# Nanobody design against a DUF3237 domain-containing protein

This site on a DUF3237 domain-containing protein from Rhodobacterales mixes aromatic and aliphatic side chains with acidic ones. A binder has to cover the nonpolar surface without leaving charged groups cut off from both water and hydrogen-bond partners. All structures and outcomes here are computed predictions, and real binding may differ.

Target sequence: MRVTDIGAKAALPKPEIALRAAIRAEIGPAVEFETTHGWTRSVCPITGGVMRGEGLDGMIIPGGADFAQLLPDGSYAIEARYCVRLADGVTVMITNAGRMFPHASGGFQGRTRAAFETPAGPYAWLSEAVFFGTAQSERGDDHTVFIELWEALL

Starting nanobody sequence: EVQLVESGGGVVQPGGSLRLSCAASGFTDDNYMMYWYRQAAGIERELIASISSRGRTYYVDSVKGRFTISRDNSENTMYLQMNSLRAEDTGLYYCAAQDTGGSWASSRIYWGQGTLVTVSS

Predicted complex (target, then binder):
Amino acid sequence: MRVTDIGAKAALPKPEIALRAAIRAEIGPAVEFETTHGWTRSVCPITGGVMRGEGLDGMIIPGGADFAQLLPDGSYAIEARYCVRLADGVTVMITNAGRMFPHASGGFQGRTRAAFETPAGPYAWLSEAVFFGTAQSERGDDHTVFIELWEALL
Amino acid sequence: EVQLVESGGGVVQPGGSLRLSCAASGFTDDNYMMYWYRQAAGIERELIASISSRGRTYYVDSVKGRFTISRDNSENTMYLQMNSLRAEDTGLYYCAAQDTGGSWASSRIYWGQGTLVTVSS
């Protein structure tokens, strides 16, 4: 079904996606409590890590966190916020939010939407771009999450 | 090592009842979530009910009012009381337990082997 089937004069562009960055985030012990509404608040510190991509190599600055909810069905609604210091010294902020589900491998896997905040200059395009994310954890690695950021292109 | 063993499955007439049990071992305390999933032939395993360590319950709509999840932390055992059974309730019933570890990255889910429930005339 395309918009031309429902009255548009022209088709919209089909998007493509391109991998822009891979992230290995290091996490610390989380604070958890069951809320009065039956889900569990989890606040998980982000203590470091790396980002790698063409023109996007950097290090995660400690001090961010994932403000997650453990839902009654065992899945997580996540919202991570943290800064990255890029290799040339510029700092950007990432917000990455989505849903994580148990995966057959024994860890969790999910999809996210990521957004950047940047200063003026060569990285400003990150704040205008639309990013889809994938994320996972691995059985037996309690301190690391892996993320890929994919840009939607028209 | 964490192990979960289901029991209580069997053959029952429509409108009948069954009680499933899941014995958990290998946890160091009772601070873990527990779940019942079911899997009908040819479809993916689906969550049907959950219970927190504090006894808070959750049910999917298709079983609300008919199924009751409970747990006995002193025996490390979870139960599923299934009433008013229908043919569509036929399937493998799996116990699962989730050690959250504080975050989704450290969260681990353990599965039992399943117990078969058949609802047939």

Numbering is sequential along each chain, with no antibody scheme, and edits are always to the binder. At the start, the binder's CDR3 loop places Trp104 among nonpolar target residues, while CDR1 and CDR2 meet the target's Pro72–Gly74 turn.

Candidate 1. Gly102→Pro and Ser103→Ile change CDR3, where the glycine backbone hydrogen-bonds to target Ser42 and the serine rests against target Cys44. The pair comes out far behind in the prediction, with no reliable placement on the target. Proline restricts the backbone and isoleucine adds bulk, so either could disturb the loop's fit.

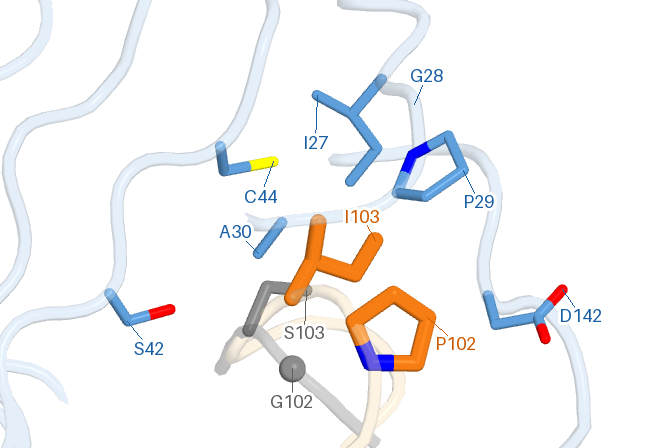
Gly102→Pro and Ser103→Ile near target Ser42 and Cys44, with old side chains gray, new ones orange and target residues blue. In every panel, a dashed line is a polar contact in that particular model; only those that persist from model to model count as bonds in the text.

Candidate 2. Trp104→Val comes with Ser106→Lys. The tryptophan hydrogen-bonds to target Asp66 and contacts target residues including Tyr76, Ile78, Met100 and Phe108; the serine touches target Asp142. The calculation strongly disfavors the pair and leaves its contacts uncertain. Losing the large indole ring is a likely cause, though the lysine may contribute.

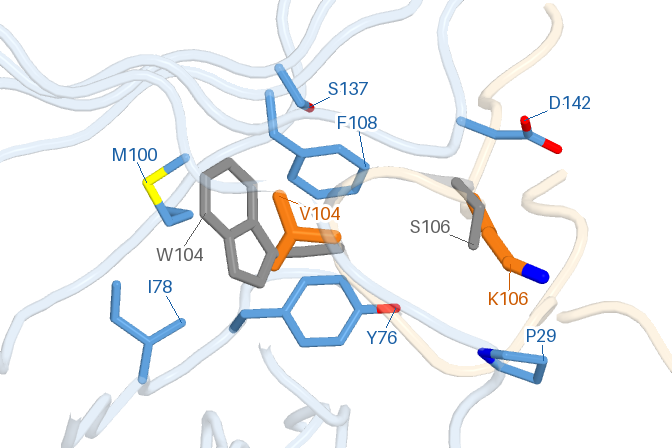
Trp104→Val and Ser106→Lys with target Tyr76, Ile78, Met100, Phe108 and Asp142.

Candidate 3. Ser103→Arg and Arg108→Ser replace CDR3 residues beside target Cys44 and Arg139, respectively. This design is predicted to bind far worse, and no dependable complex emerges. Crowding at position 103 may outweigh any relief of repulsion between the arginines of binder and target.

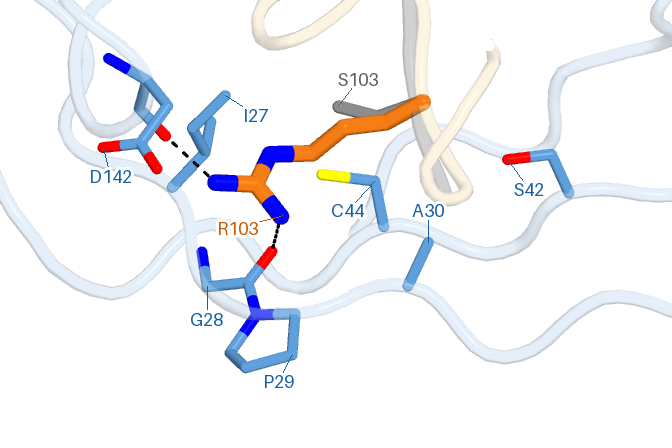
Ser103→Arg near target Ile27, Ser42 and Cys44.

Candidate 4. Thr100→His alters a CDR3 contact with target Leu70, and Ala105→Lys replaces a residue that grazes target Ile27, Asp142 and their neighbors. The modelled interaction gets much weaker and its geometry is unresolved. Either larger side chain might lack room.

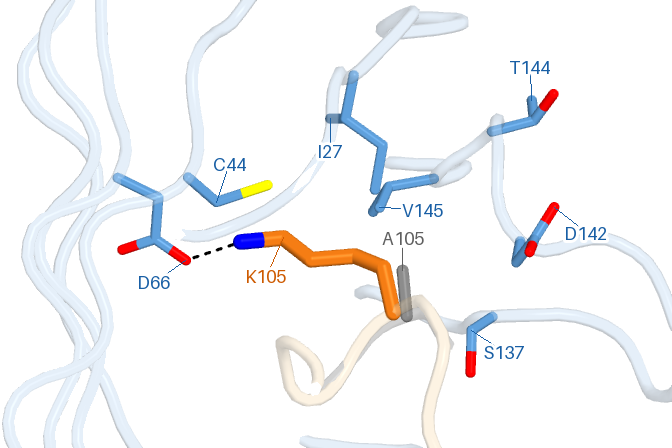
Ala105→Lys among target Ile27, Asp142 and Val145.

Candidate 5. Gln98→Asp and Thr100→Trp affect a CDR3 hydrogen bond to the backbone of target Gly74 and the contact with target Leu70. Together they are predicted to be very damaging, without a trustworthy bound structure. Aspartate cannot donate that hydrogen bond and tryptophan may be too large, but their effects cannot be separated.

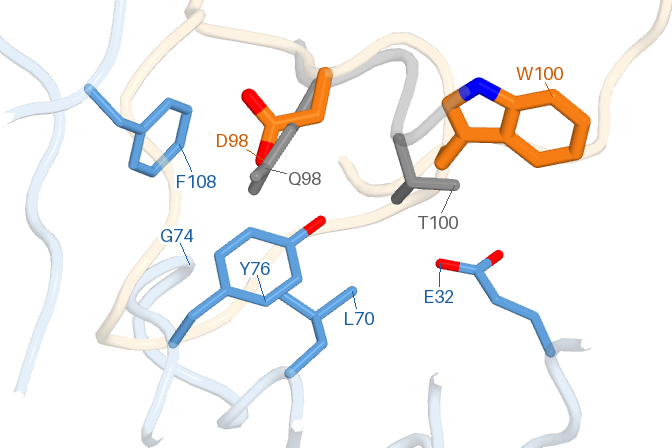
Gln98→Asp and Thr100→Trp, laid onto the earlier design's pose, near target Leu70, Gly74 and Tyr76.

Candidate 6. Ser107→Tyr changes a CDR3 residue lying against target Tyr76 and Phe108. This edit alone puts the design far behind in the prediction. Its placement is uncertain, but the space beside those rings probably cannot hold another.

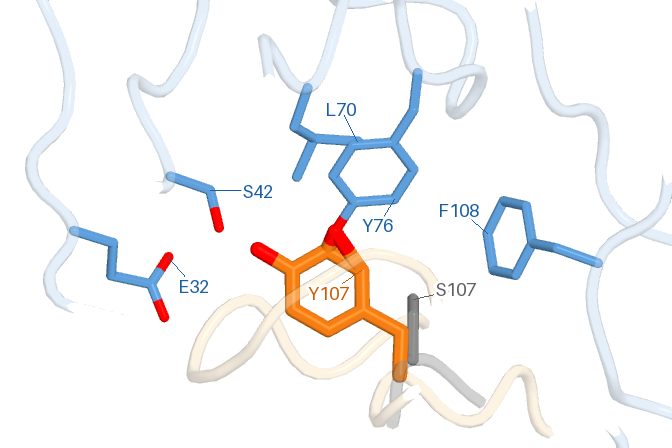
Ser107→Tyr beside target Tyr76 and Phe108.

Candidate 7. Gly102→Ser adds a side chain where the backbone hydrogen-bonds to target Ser42. The edit is predicted to be tolerated, without gain, so the starting sequence remains the best design so far. The serine only brushes the target and that bond is lost. Elsewhere, binder Ser52 gains a hydrogen bond to target Glu34 and binder Tyr35 loses contact with target Asp73, so gains and losses may cancel.

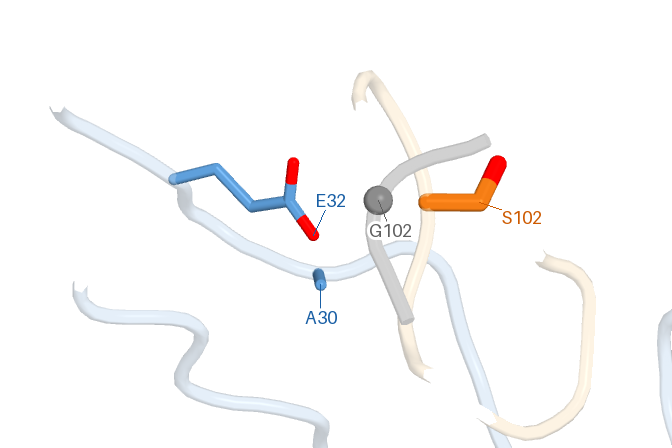
Gly102→Ser near target Ala30 and Glu32.

Candidate 8. Ser103→Gly removes the side chain touching target Cys44, while Ala105→Val enlarges one just reaching target Ile27 and Asp142. The pair comes out ahead in the prediction and is carried forward. Val105 now sits against both residues, and the backbones of binder Gly101 and Gly103 hydrogen-bond to target Glu32. Binder Arg54 also meets target Glu34. The loop seems to settle more favorably, although its Trp104 and Ser107 give up some contacts.

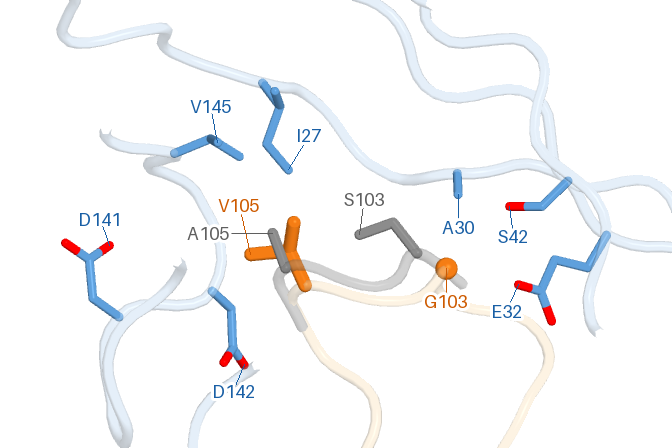
Ser103→Gly and Ala105→Val with target Ile27, Glu32 and Asp142.

Candidate 9. Met33→Tyr replaces a CDR1 residue in faint contact with target Leu70 and Pro72. The prediction is about level with the best design so far, and the edit is not kept. Tyrosine lies against Leu70 and hydrogen-bonds to target Thr40, perhaps only repaying the cost of removing water from its hydroxyl.

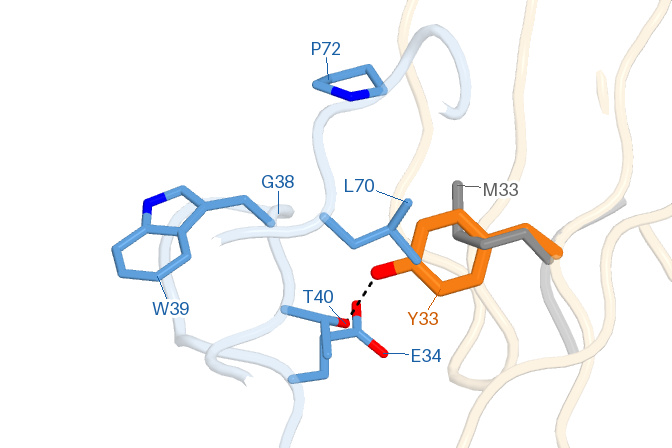
Met33→Tyr near target Thr40, Leu70 and Pro72.

Candidate 10. Arg108→Glu reverses the charge of a residue that, in the current model, forms a salt bridge with target Asp142. The calculation shows no clear preference, so arginine stays. Glutamate pairs with target Arg139 instead, plausibly an even trade.

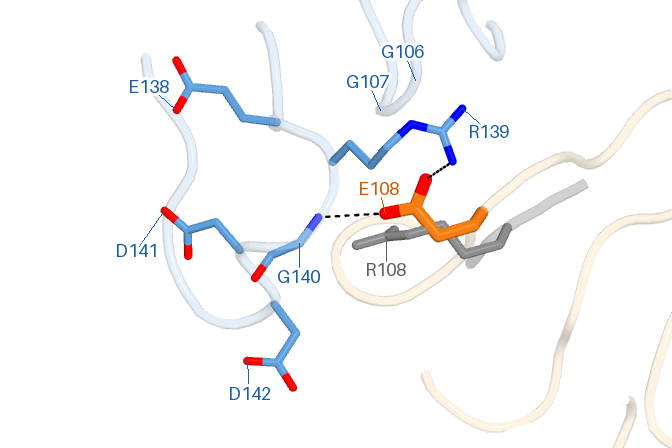
Arg108→Glu with target Arg139 and Asp142.

Candidate 11. Arg56→His in CDR2 accompanies Gly102→Lys in CDR3. The arginine contacts target Glu34 and Gly38 and hydrogen-bonds to the backbone of target Thr36; the glycine skims target Ala30 and Glu32. The design is predicted to bind better and becomes the best design so far. His56 retains only the Gly38 contact and Lys102 hardly engages, so the contacts do not explain the gain. Longer-range attraction between lysine and the acidic surface is possible, but neither edit is tested alone.

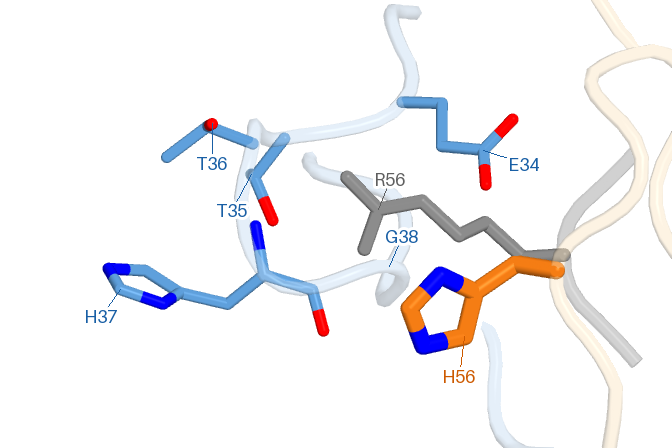
Arg56→His near target Glu34, Thr36 and Gly38.

Candidate 12. Trp104→Arg and Ser107→Phe replace the indole held between target Asp66 and the nonpolar cluster, and the serine against target Phe108. The modelled interaction gets far weaker, with no credible docking. This echoes candidates 2 and 6: lost nonpolar contact at 104 and crowding at 107 could both contribute.

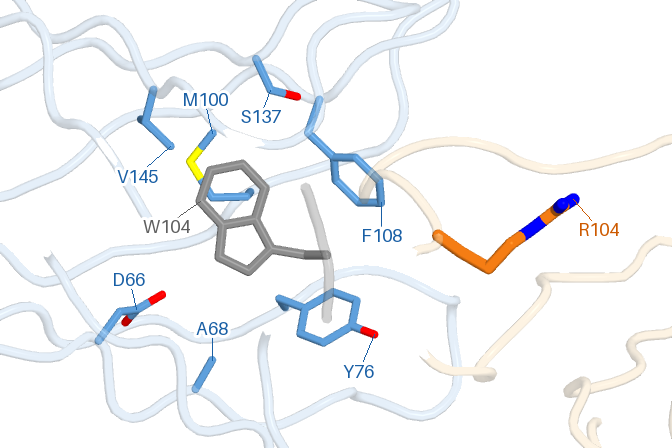
Trp104→Arg, laid onto the earlier design's pose, among target Asp66, Tyr76, Met100 and Phe108.

Candidate 13. His56→Ser and Arg108→Glu change a residue touching target Gly38 and one now near the like charge of target Arg139. Predicted binding is about the same, and neither is retained. Serine keeps the Gly38 contact and hydrogen-bonds to target Glu34, while glutamate scarcely reaches Arg139. The charge at 108 appears to matter little.

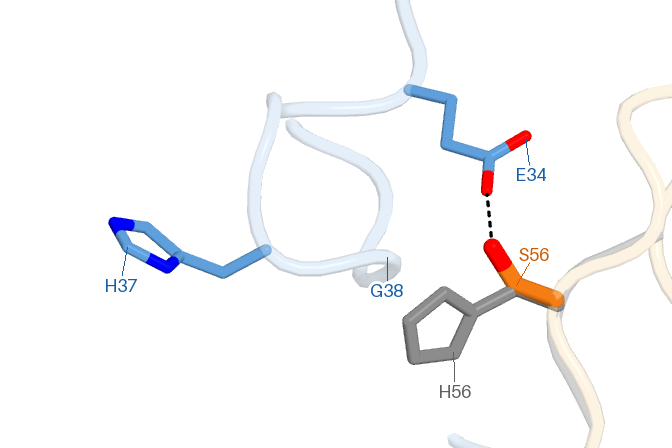
His56→Ser with target Glu34, His37 and Gly38.

Candidate 14. Gly103→Ser restores the original residue where the glycine backbone hydrogen-bonds to target Glu32. The reversal is disfavored by the calculation and dropped. Serine regains target Cys44 but loses that bond, and added contacts with target Pro72 and Ser137 elsewhere do not compensate. Glycine thus matters in its own right, probably by permitting a backbone shape that reaches Glu32.

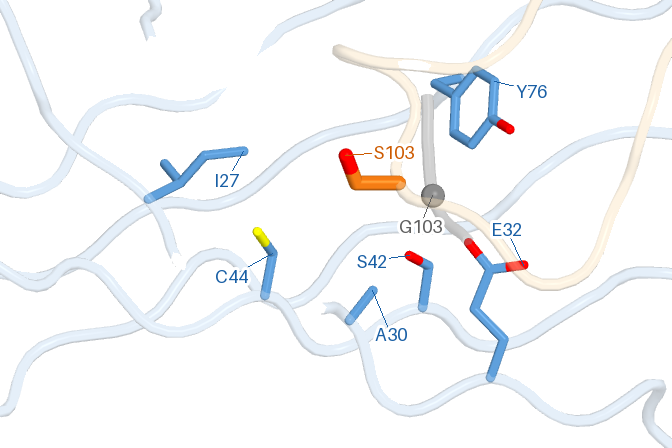
Gly103→Ser near target Glu32, Ser42 and Cys44.

Candidate 15. Arg54→Met removes a CDR2 charge lying against target Glu34. The modelled interaction is essentially unchanged, and arginine stays. Methionine touches the same residue, suggesting that this contact depends more on a long side chain than on charge.

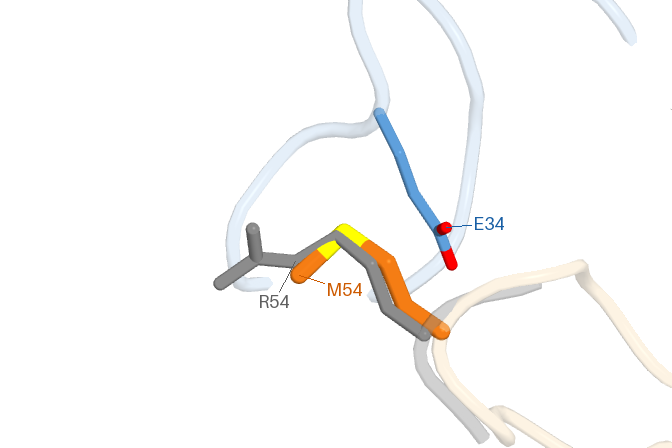
Arg54→Met beside target Glu34.

Candidate 16. Tyr35→Arg replaces a CDR1 ring that contacts target Asp73 and Gly74. The edit is predicted to be advantageous and is kept. Arginine stays against Asp73, and binder Met33 gains contact with target Pro72. A positive charge may suit this acidic turn, although no salt bridge is modelled.

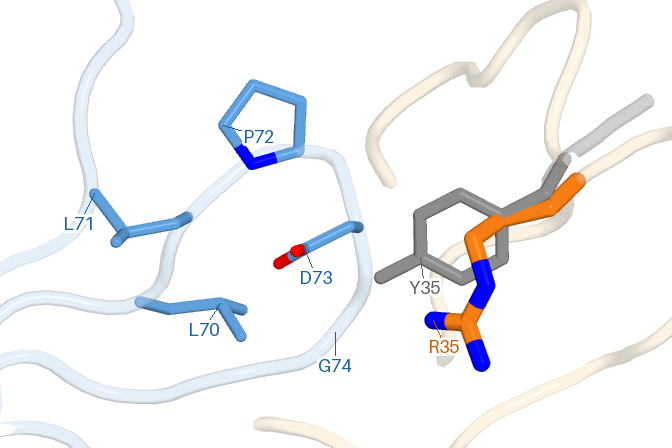
Tyr35→Arg with target Pro72, Asp73 and Gly74.

Candidate 17. His56→Ser, now alone, changes the CDR2 residue resting on target Gly38. It comes out about even in the prediction, so histidine remains. Serine exchanges that contact for a hydrogen bond to target Glu34, apparently of similar worth.

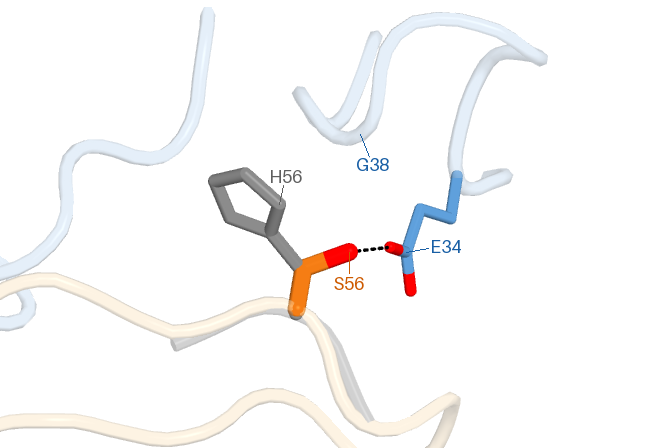
His56→Ser near target Glu34 and Gly38.

The best design overall is candidate 16, which carries Tyr35→Arg, Arg56→His, Gly102→Lys, Ser103→Gly and Ala105→Val. It is predicted to bind far better than the start, with a confidently modelled interface.

Final sequence: EVQLVESGGGVVQPGGSLRLSCAASGFTDDNYMMRWYRQAAGIERELIASISSRGHTYYVDSVKGRFTISRDNSENTMYLQMNSLRAEDTGLYYCAAQDTGKGWVSSRIYWGQGTLVTVSS

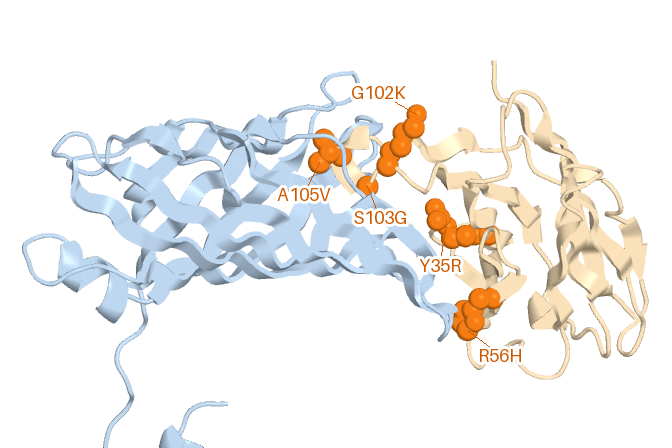
The final complex, with the target pale blue, the binder pale orange and side chains that differ from the start as orange spheres.

Against this target, the predictions favor a CDR3 with one large aromatic anchor among compact neighbors. Binder Trp104 contacts target Tyr76, Ile78, Met100, Phe108 and Val145 while hydrogen-bonding to Asp66. Glycine is preferred at binder position 103, where its backbone joins that of Gly101 in bonding to target Glu32. Valine fits at 105, though its separate benefit is untested, and a small serine suits 107.

Around the target's Pro72–Gly74 turn, the calculation prefers arginine to tyrosine at binder position 35, alongside hydrogen bonds from binder Ser50 and Gln98 to the target backbone. Binder positions 33, 54, 56 and 108 are more permissive, and new polar contacts there bring no clear predicted gain. Position 102 accepts serine or lysine.

The predictions argue against an aromatic ring at binder position 107 and serine at 103. On the less direct evidence of paired edits, they also disfavor replacing Trp104, proline at 102, bulky residues at 100 or 103, lysine at 105 and aspartate at 98.